Designing a nanobody against a Ner winged helix-turn-helix protein

How can a binder cover greasy side chains without stranding the charges and backbone groups beside them? That is the problem posed by a patch of helices and loops on the Ner winged helix-turn-helix DNA-binding domain-containing protein from Pseudomonadota. All structures and effects on binding here are computed from a model of the interface, and none is measured.

Target sequence: MNYEQYPLLNSFSQCDDGSWHAEDIKSAIRKSGITLRGLCERYDLPYGSVSKAISQPLKKGELAITDYLGVPVQLLFPTRWTVDGQRVRPRYADKYTTVAEYLSC

Starting nanobody: QVQLVESGGGLVQPRGSLRLSCAASGFPISLATTSWYRQAPGKEREMVSTIFGFTLKTNYSDSVKGRFTISRDNAKNTVYLHMNSLKPEDTAVYYCNAETEDGLPWGQGTQVTVSS

Predicted complex (target, then binder):
Amino acid sequence: MNYEQYPLLNSFSQCDDGSWHAEDIKSAIRKSGITLRGLCERYDLPYGSVSKAISQPLKKGELAITDYLGVPVQLLFPTRWTVDGQRVRPRYADKYTTVAEYLSC
Amino acid sequence: QVQLVESGGGLVQPRGSLRLSCAASGFPISLATTSWYRQAPGKEREMVSTIFGFTLKTNYSDSVKGRFTISRDNAKNTVYLHMNSLKPEDTAVYYCNAETEDGLPWGQGTQVTVSS
């Protein structure tokens, strides 16, 4: 888990919670030559799923974005996964060590 | 229940070859981004190679580019790591990891030892 193999992340800004800034993710998608809607169509997702996945947990949208951009899901959405590979559940978030927390140490 | 099982490790001479297998059960590997990692004694786990589910893009660490090839056989629900021109530095436990809707399962690992 290092950014040398995924240099796209070196250009991103992190929020205070360790998540990547949403506009960086949207910009990366657009610079790759596809719209957010086009990405939904390519991955057979409901309209708006990609935009929603950027702002809040939505597994199918996250997997589509990460597959398309070529970045593992736990690195692109590091606040949504534990270091053990489990999905962070919002009501139990303080009981987990997220990938974001691990990488910041 | 989703599972990954690695196999194909062993003892090999320098410049030898091995093929590792990562067999998936409980989910279709054809849609899952799958990565190989390795961990040598006293070192941190490092990423080796990734094959992405839909785009089929591949990524390799600089240390293995040109020597290792990742591939997928959807009919067997298995991802392979073809390792050629092996060096003593490639000695490690090799793990696979997949990105599924139900989590990021890890296998238990397979030992690769390249004798010097």

Numbering runs sequentially along each chain, without an antibody scheme. The starting nanobody is the current lead until a design improves on it.

1. What happens with tyrosine in place of Phe52 in the binder's CDR2? The calculation disfavors it. Phenylalanine lies against the target's Tyr6, Asp67, Gly70, Val71 and Pro72, whereas the tyrosine design cannot be placed reliably. The added hydroxyl may be hard to accommodate where a nonpolar ring edge sat.

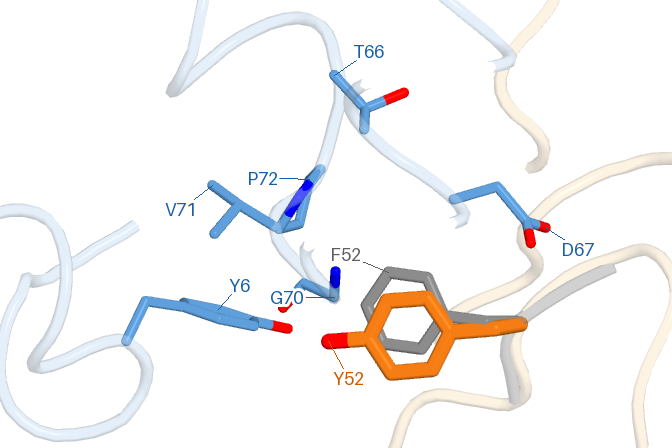
Tyrosine (orange) in place of Phe52 (gray), overlaid on the earlier pose, with target residues including Tyr6, Asp67 and Pro72 in blue. Here and below, any dashes link polar atoms that lie close in one sampled model; only those that persist from model to model count as bonds in the text.

2. How does phenylalanine in place of Leu104 in CDR3 fare? This design is disfavored. Leucine touches the target's Val73, Gln74, Trp81 and Gly85, and forms a main-chain hydrogen bond with that glycine. The new binding arrangement is uncertain, but a rigid ring may be too bulky here.

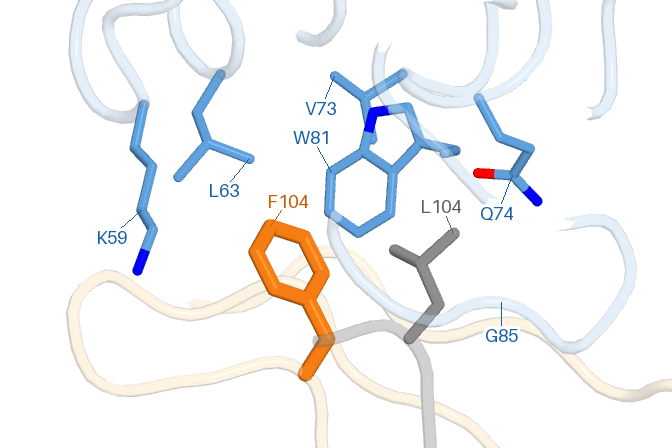
Phenylalanine in place of Leu104, with the target's Val73, Gln74, Trp81 and Gly85.

3. What about glutamate in place of Thr55 in CDR2? The replacement is disfavored by the calculation. Threonine hydrogen-bonds to the target's Asp67 through its own backbone and also bonds to that residue's backbone. No dependable pose emerges with glutamate, whose negative charge would plausibly repel the aspartate.

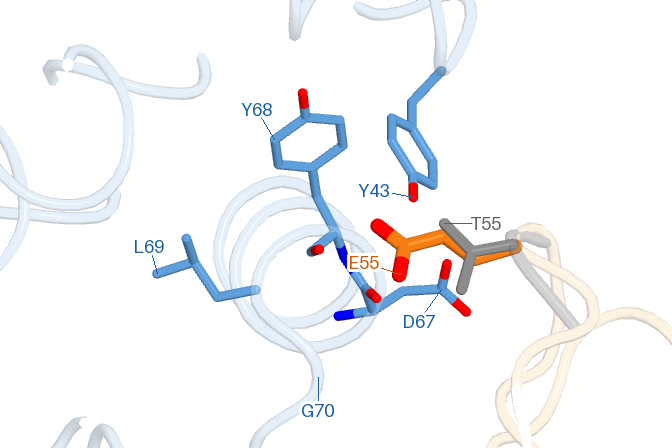
Glutamate in place of Thr55, overlaid on the earlier pose, with the target's Tyr43, Asp67 and Tyr68.

4. Does threonine in place of the binder's Phe52 help? No, the calculation disfavors it, and the model cannot settle on a complex. A short, polar side chain probably leaves bare much of the target surface that the ring covers, from Tyr6 across to Pro72.

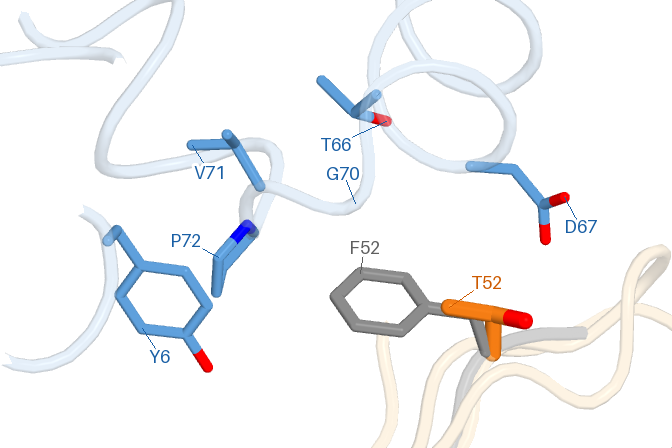
Threonine in place of Phe52, overlaid on the earlier pose, with the target's Tyr6, Val71 and Pro72.

5. What does histidine in place of Lys57 in CDR2 do? It is disfavored relative to the current lead. Lysine donates a hydrogen bond to the backbone of the target's Tyr68. Histidine's contacts are unresolved, though a shorter, mostly neutral side chain may struggle to supply that bond.

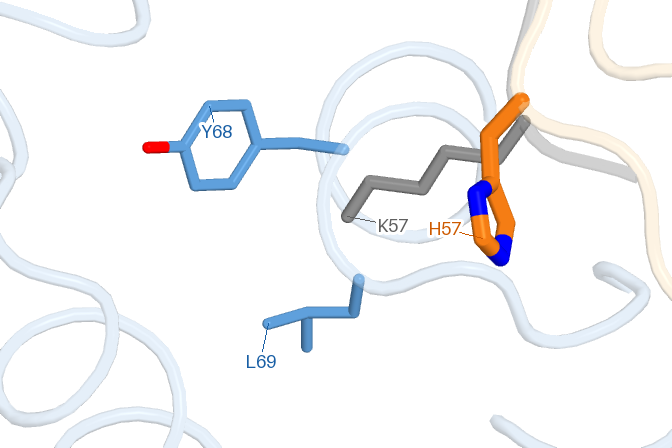
Histidine in place of Lys57, with the target's Tyr68 and Leu69.

6. How is leucine in place of the binder's Phe52 judged? The calculation disfavors this design, which has no trustworthy pose. Leucine is hydrophobic but lacks the flat face that meets the target's Gly70, Val71 and Pro72, suggesting that shape matters as well as greasiness.

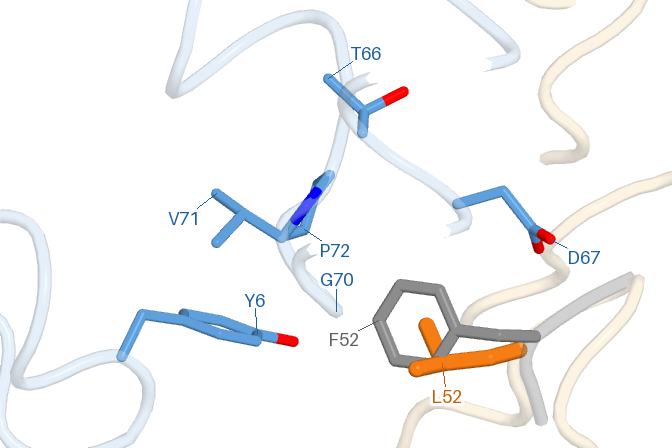
Leucine in place of Phe52, with the target's Gly70, Val71 and Pro72.

7. What comes of isoleucine in place of Leu104 in CDR3? It is favored by the calculation and becomes the current lead. Isoleucine keeps the packing against the target's Gln74, Trp81 and Gly85 and the main-chain bond to Gly85, while giving up Val73. These contacts do not explain the gain. Branching nearer the backbone may steady the loop, without the bulk of phenylalanine.

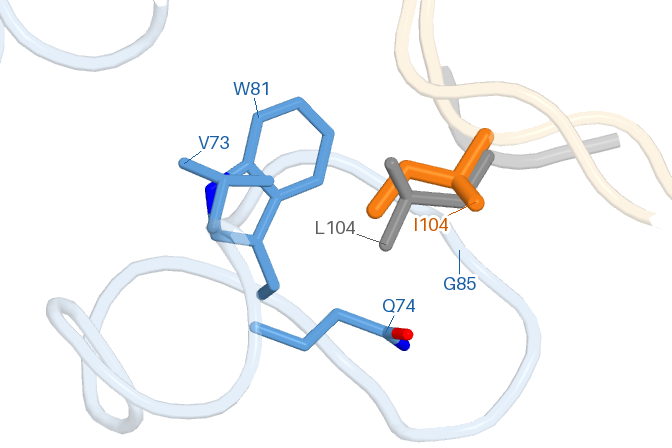
Isoleucine in place of Leu104, with the target's Val73, Gln74, Trp81 and Gly85.

8. With Ile104 carried forward, what does arginine in place of Phe54 in CDR2 do? The calculation strongly disfavors it. In the current lead, the ring rests on the target's Arg42 and Tyr43 while its backbone bonds to Asp67. The arginine design cannot be positioned with confidence. Losing nonpolar packing and bringing a positive charge near Arg42 could both contribute.

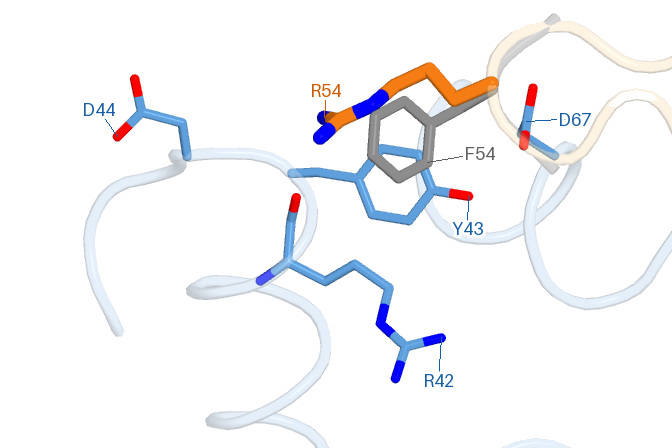
Arginine in place of Phe54, overlaid on the earlier pose, with the target's Arg42, Tyr43 and Asp67.

9. How does phenylalanine in place of the binder's Lys57 compare? It is heavily disfavored, and its binding arrangement is uncertain. A phenyl ring cannot donate lysine's hydrogen bond to the backbone of the target's Tyr68. Together with the histidine result, this suggests a need for a long, flexible donor.

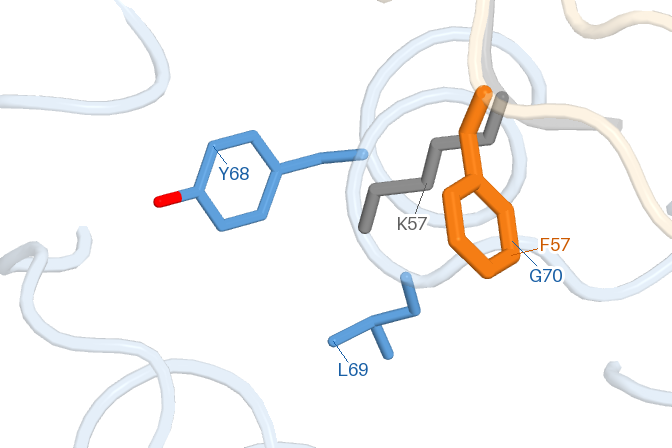
Phenylalanine in place of Lys57, with the target's Tyr68, Leu69 and Gly70.

10. What about isoleucine in place of the binder's Phe52? The calculation disfavors it by a wide margin. The current lead's ring covers the target's Asp67, Gly70, Val71 and Pro72, while isoleucine yields no reliable complex. Like leucine, it probably cannot reproduce that broad, flat contact.

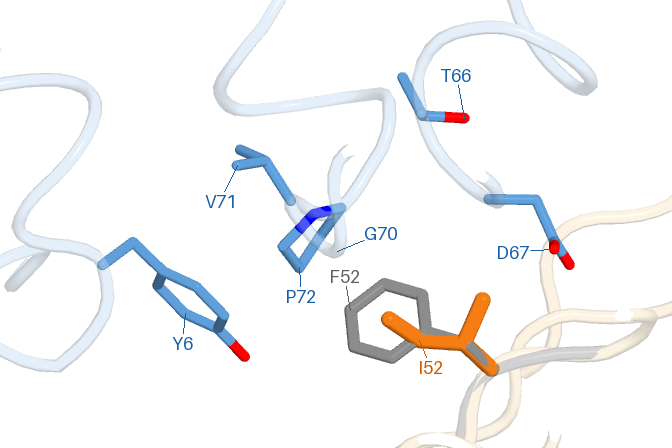
Isoleucine in place of Phe52, overlaid on the earlier pose, with the target's Asp67, Gly70, Val71 and Pro72.

11. Is methionine in place of Gly103 in CDR3 an improvement? No, it is disfavored. Glycine only grazes the target's Trp81 and Gly85, and methionine adds just a light touch on Gln86. The binder's Asp102 gains a salt bridge to the target's Lys59, while the binder's Glu101 loses its backbone bond to that lysine. The loop may be sacrificing glycine's flexibility for very little packing.

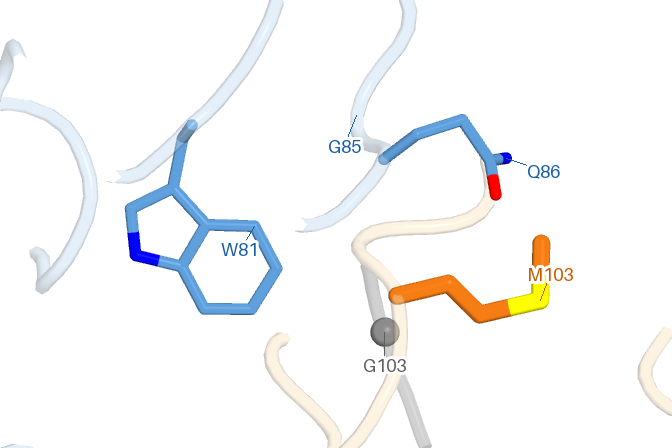
Methionine in place of Gly103, with the target's Trp81, Gly85 and Gln86.

12. What happens with arginine in place of Gly53 in CDR2? The calculation favors it, so Arg53 joins Ile104 in the current lead. Glycine offers only a backbone hydrogen bond to the target's Asp67. Arginine keeps that bond and lays its long side chain against the target's Leu63 and Asp67. The added coverage seems to outweigh the loss of hydrogen bonds from the binder's Thr55 to Asp67 and from its Glu101 backbone to the target's Lys59.

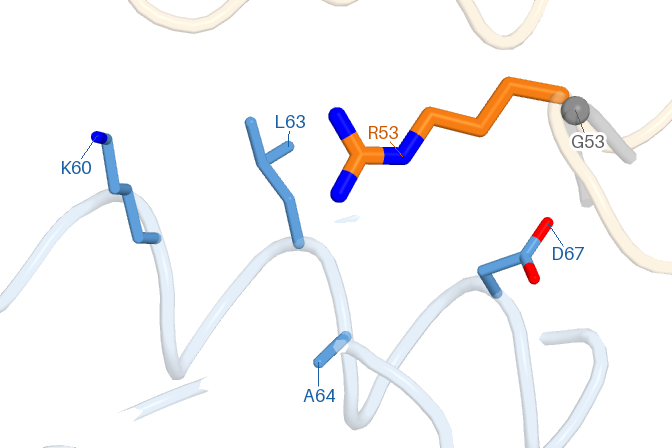
Arginine in place of Gly53, with the target's Lys60, Leu63 and Asp67.

13. How does tryptophan in place of the binder's Phe52 fare? This replacement is disfavored by the calculation. The larger ring still meets the target's Gly70, Val71 and Pro72, and trades Thr66 for Asp67. However, the binder's framework Met47 comes away from the target's Tyr6 and Pro72, and the binder's Thr50 loses its hydrogen bond to Tyr6. New bonds from Met47 to the target's Gln5 and from the binder's Arg53 to the target's Leu63 backbone apparently cannot compensate.

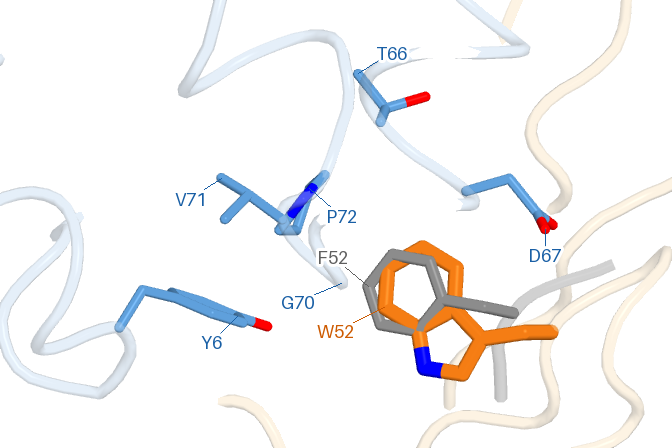
Tryptophan in place of Phe52, with the target's Tyr6, Thr66, Asp67 and Pro72.

14. What does tyrosine in place of the binder's Phe52 do with Arg53 and Ile104 present? The calculation disfavors it. Tyrosine hydrogen-bonds to the backbone of the target's Gly70 and touches Asp67, but leaves Thr66, Val71 and Pro72. The binder's Met47 and Thr50 shift as they do with tryptophan, and its Ile104 picks up the target's Val73. Satisfying the hydroxyl appears to cost more valuable packing.

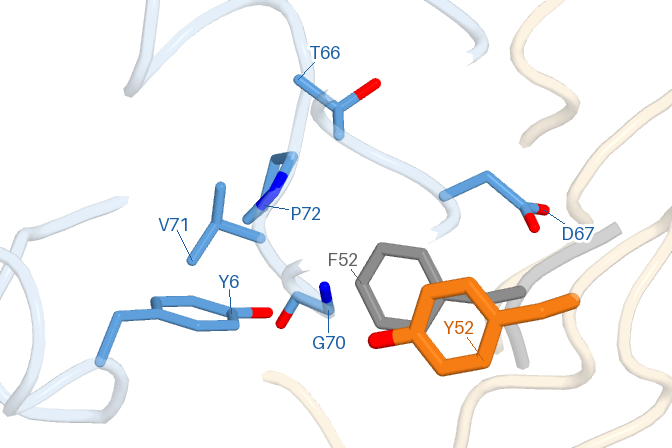
Tyrosine in place of Phe52, with the target's Gly70, Val71 and Pro72.

15. How is aspartate in place of Glu101 in CDR3 judged? It is disfavored against the current lead. Glutamate rests against the target's Lys60 and forms a salt bridge with it. Aspartate loses both interactions, instead touching the target's Leu63 and bonding through its backbone to Lys59. Although the binder's Trp106 gains a bond to the target's Val83 backbone, the shorter acid's lack of reach probably matters more.

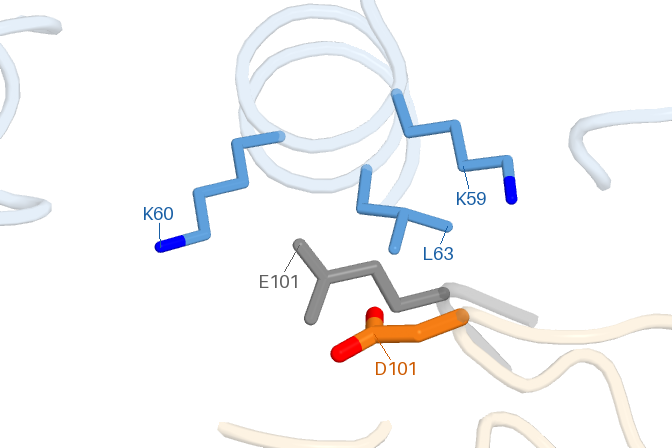
Aspartate in place of Glu101, with the target's Lys59, Lys60 and Leu63.

16. What comes of leucine in place of Phe54 in CDR2? This design is favored by the calculation and becomes the current lead. Leucine retains the contact with the target's Tyr43 and the backbone bond to Asp67, though it no longer packs against that aspartate. The binder's Arg53 now bonds to the target's Leu63 backbone, and the binder's Glu101 regains its backbone bond to the target's Lys59. A smaller side chain that stays nonpolar, unlike arginine, may let the loops settle better.

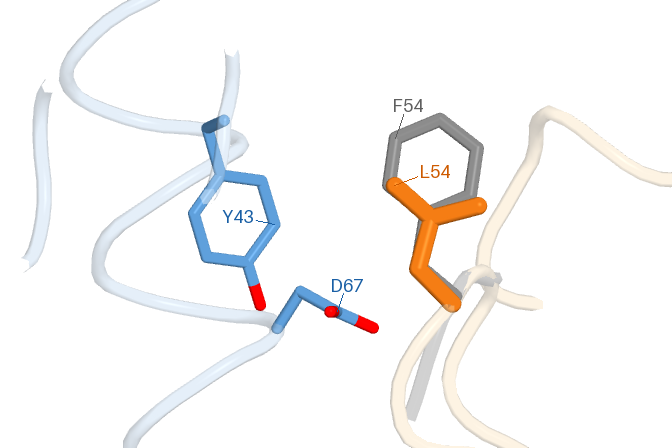
Leucine in place of Phe54, with the target's Tyr43 and Asp67.

17. With Leu54 also present, how does tyrosine in place of the binder's Phe52 compare? The calculation strongly disfavors it. Tyrosine bonds to the target's Gly70 backbone but gives up Tyr6, Thr66, Val71 and Pro72. The binder's Met47, Thr50 and Arg53 lose their respective holds on the target's Pro72, Tyr6 and Leu63 backbone. New hydrogen bonds link the binder's Thr33, Arg45 and Met47 to the target's Asp67, Met1 and Gln5, respectively, but seem a poor exchange for the lost fit.

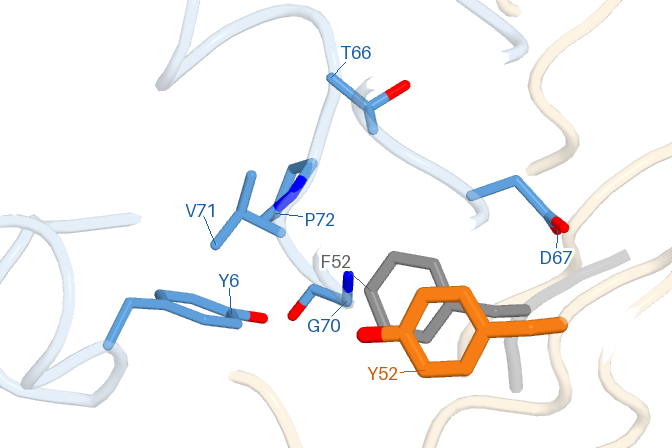
Tyrosine in place of Phe52, with the target's Tyr6, Thr66, Gly70, Val71 and Pro72.

The best design overall is design 16, carrying Arg53, Leu54 and Ile104. The calculation favors it strongly over the starting nanobody, although its predicted interface is only moderately certain.

Final nanobody: QVQLVESGGGLVQPRGSLRLSCAASGFPISLATTSWYRQAPGKEREMVSTIFRLTLKTNYSDSVKGRFTISRDNAKNTVYLHMNSLKPEDTAVYYCNAETEDGIPWGQGTQVTVSS

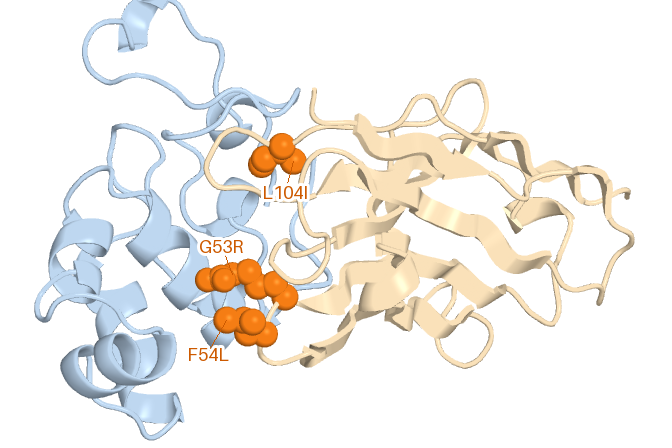
The whole final complex, with the target in pale blue, the binder in pale orange, and the Arg53, Leu54 and Ile104 side chains as orange spheres.

What does this target want from a binder? In CDR2, the predictions favor phenylalanine at position 52, spanning the target's Tyr6 and the stretch around Gly70 and Pro72. Smaller, larger and hydroxyl-bearing replacements are all disfavored. The predictions also favor arginine at 53 along the target's Leu63 and Asp67, leucine at 54 against Tyr43, threonine at 55 beside Asp67, and lysine at 57 reaching the Tyr68 backbone. They argue against arginine at 54, glutamate at 55 and rings at 57.

In CDR3, the predictions favor the longer acid, glutamate, at 101 near the target's Lys60, glycine over methionine at 103, and isoleucine over leucine or phenylalanine at 104 beside Trp81 and Gly85. The binder's Met47, Thr50 and Asn59 hold the target's Gln5 and Tyr6 region, and its Glu99 meets Pro72 and Val73, though none of these positions is varied here. Overall, the predictions favor close packing with the main-chain hydrogen bonds intact, and warn against adding polar contacts at the expense of that fit.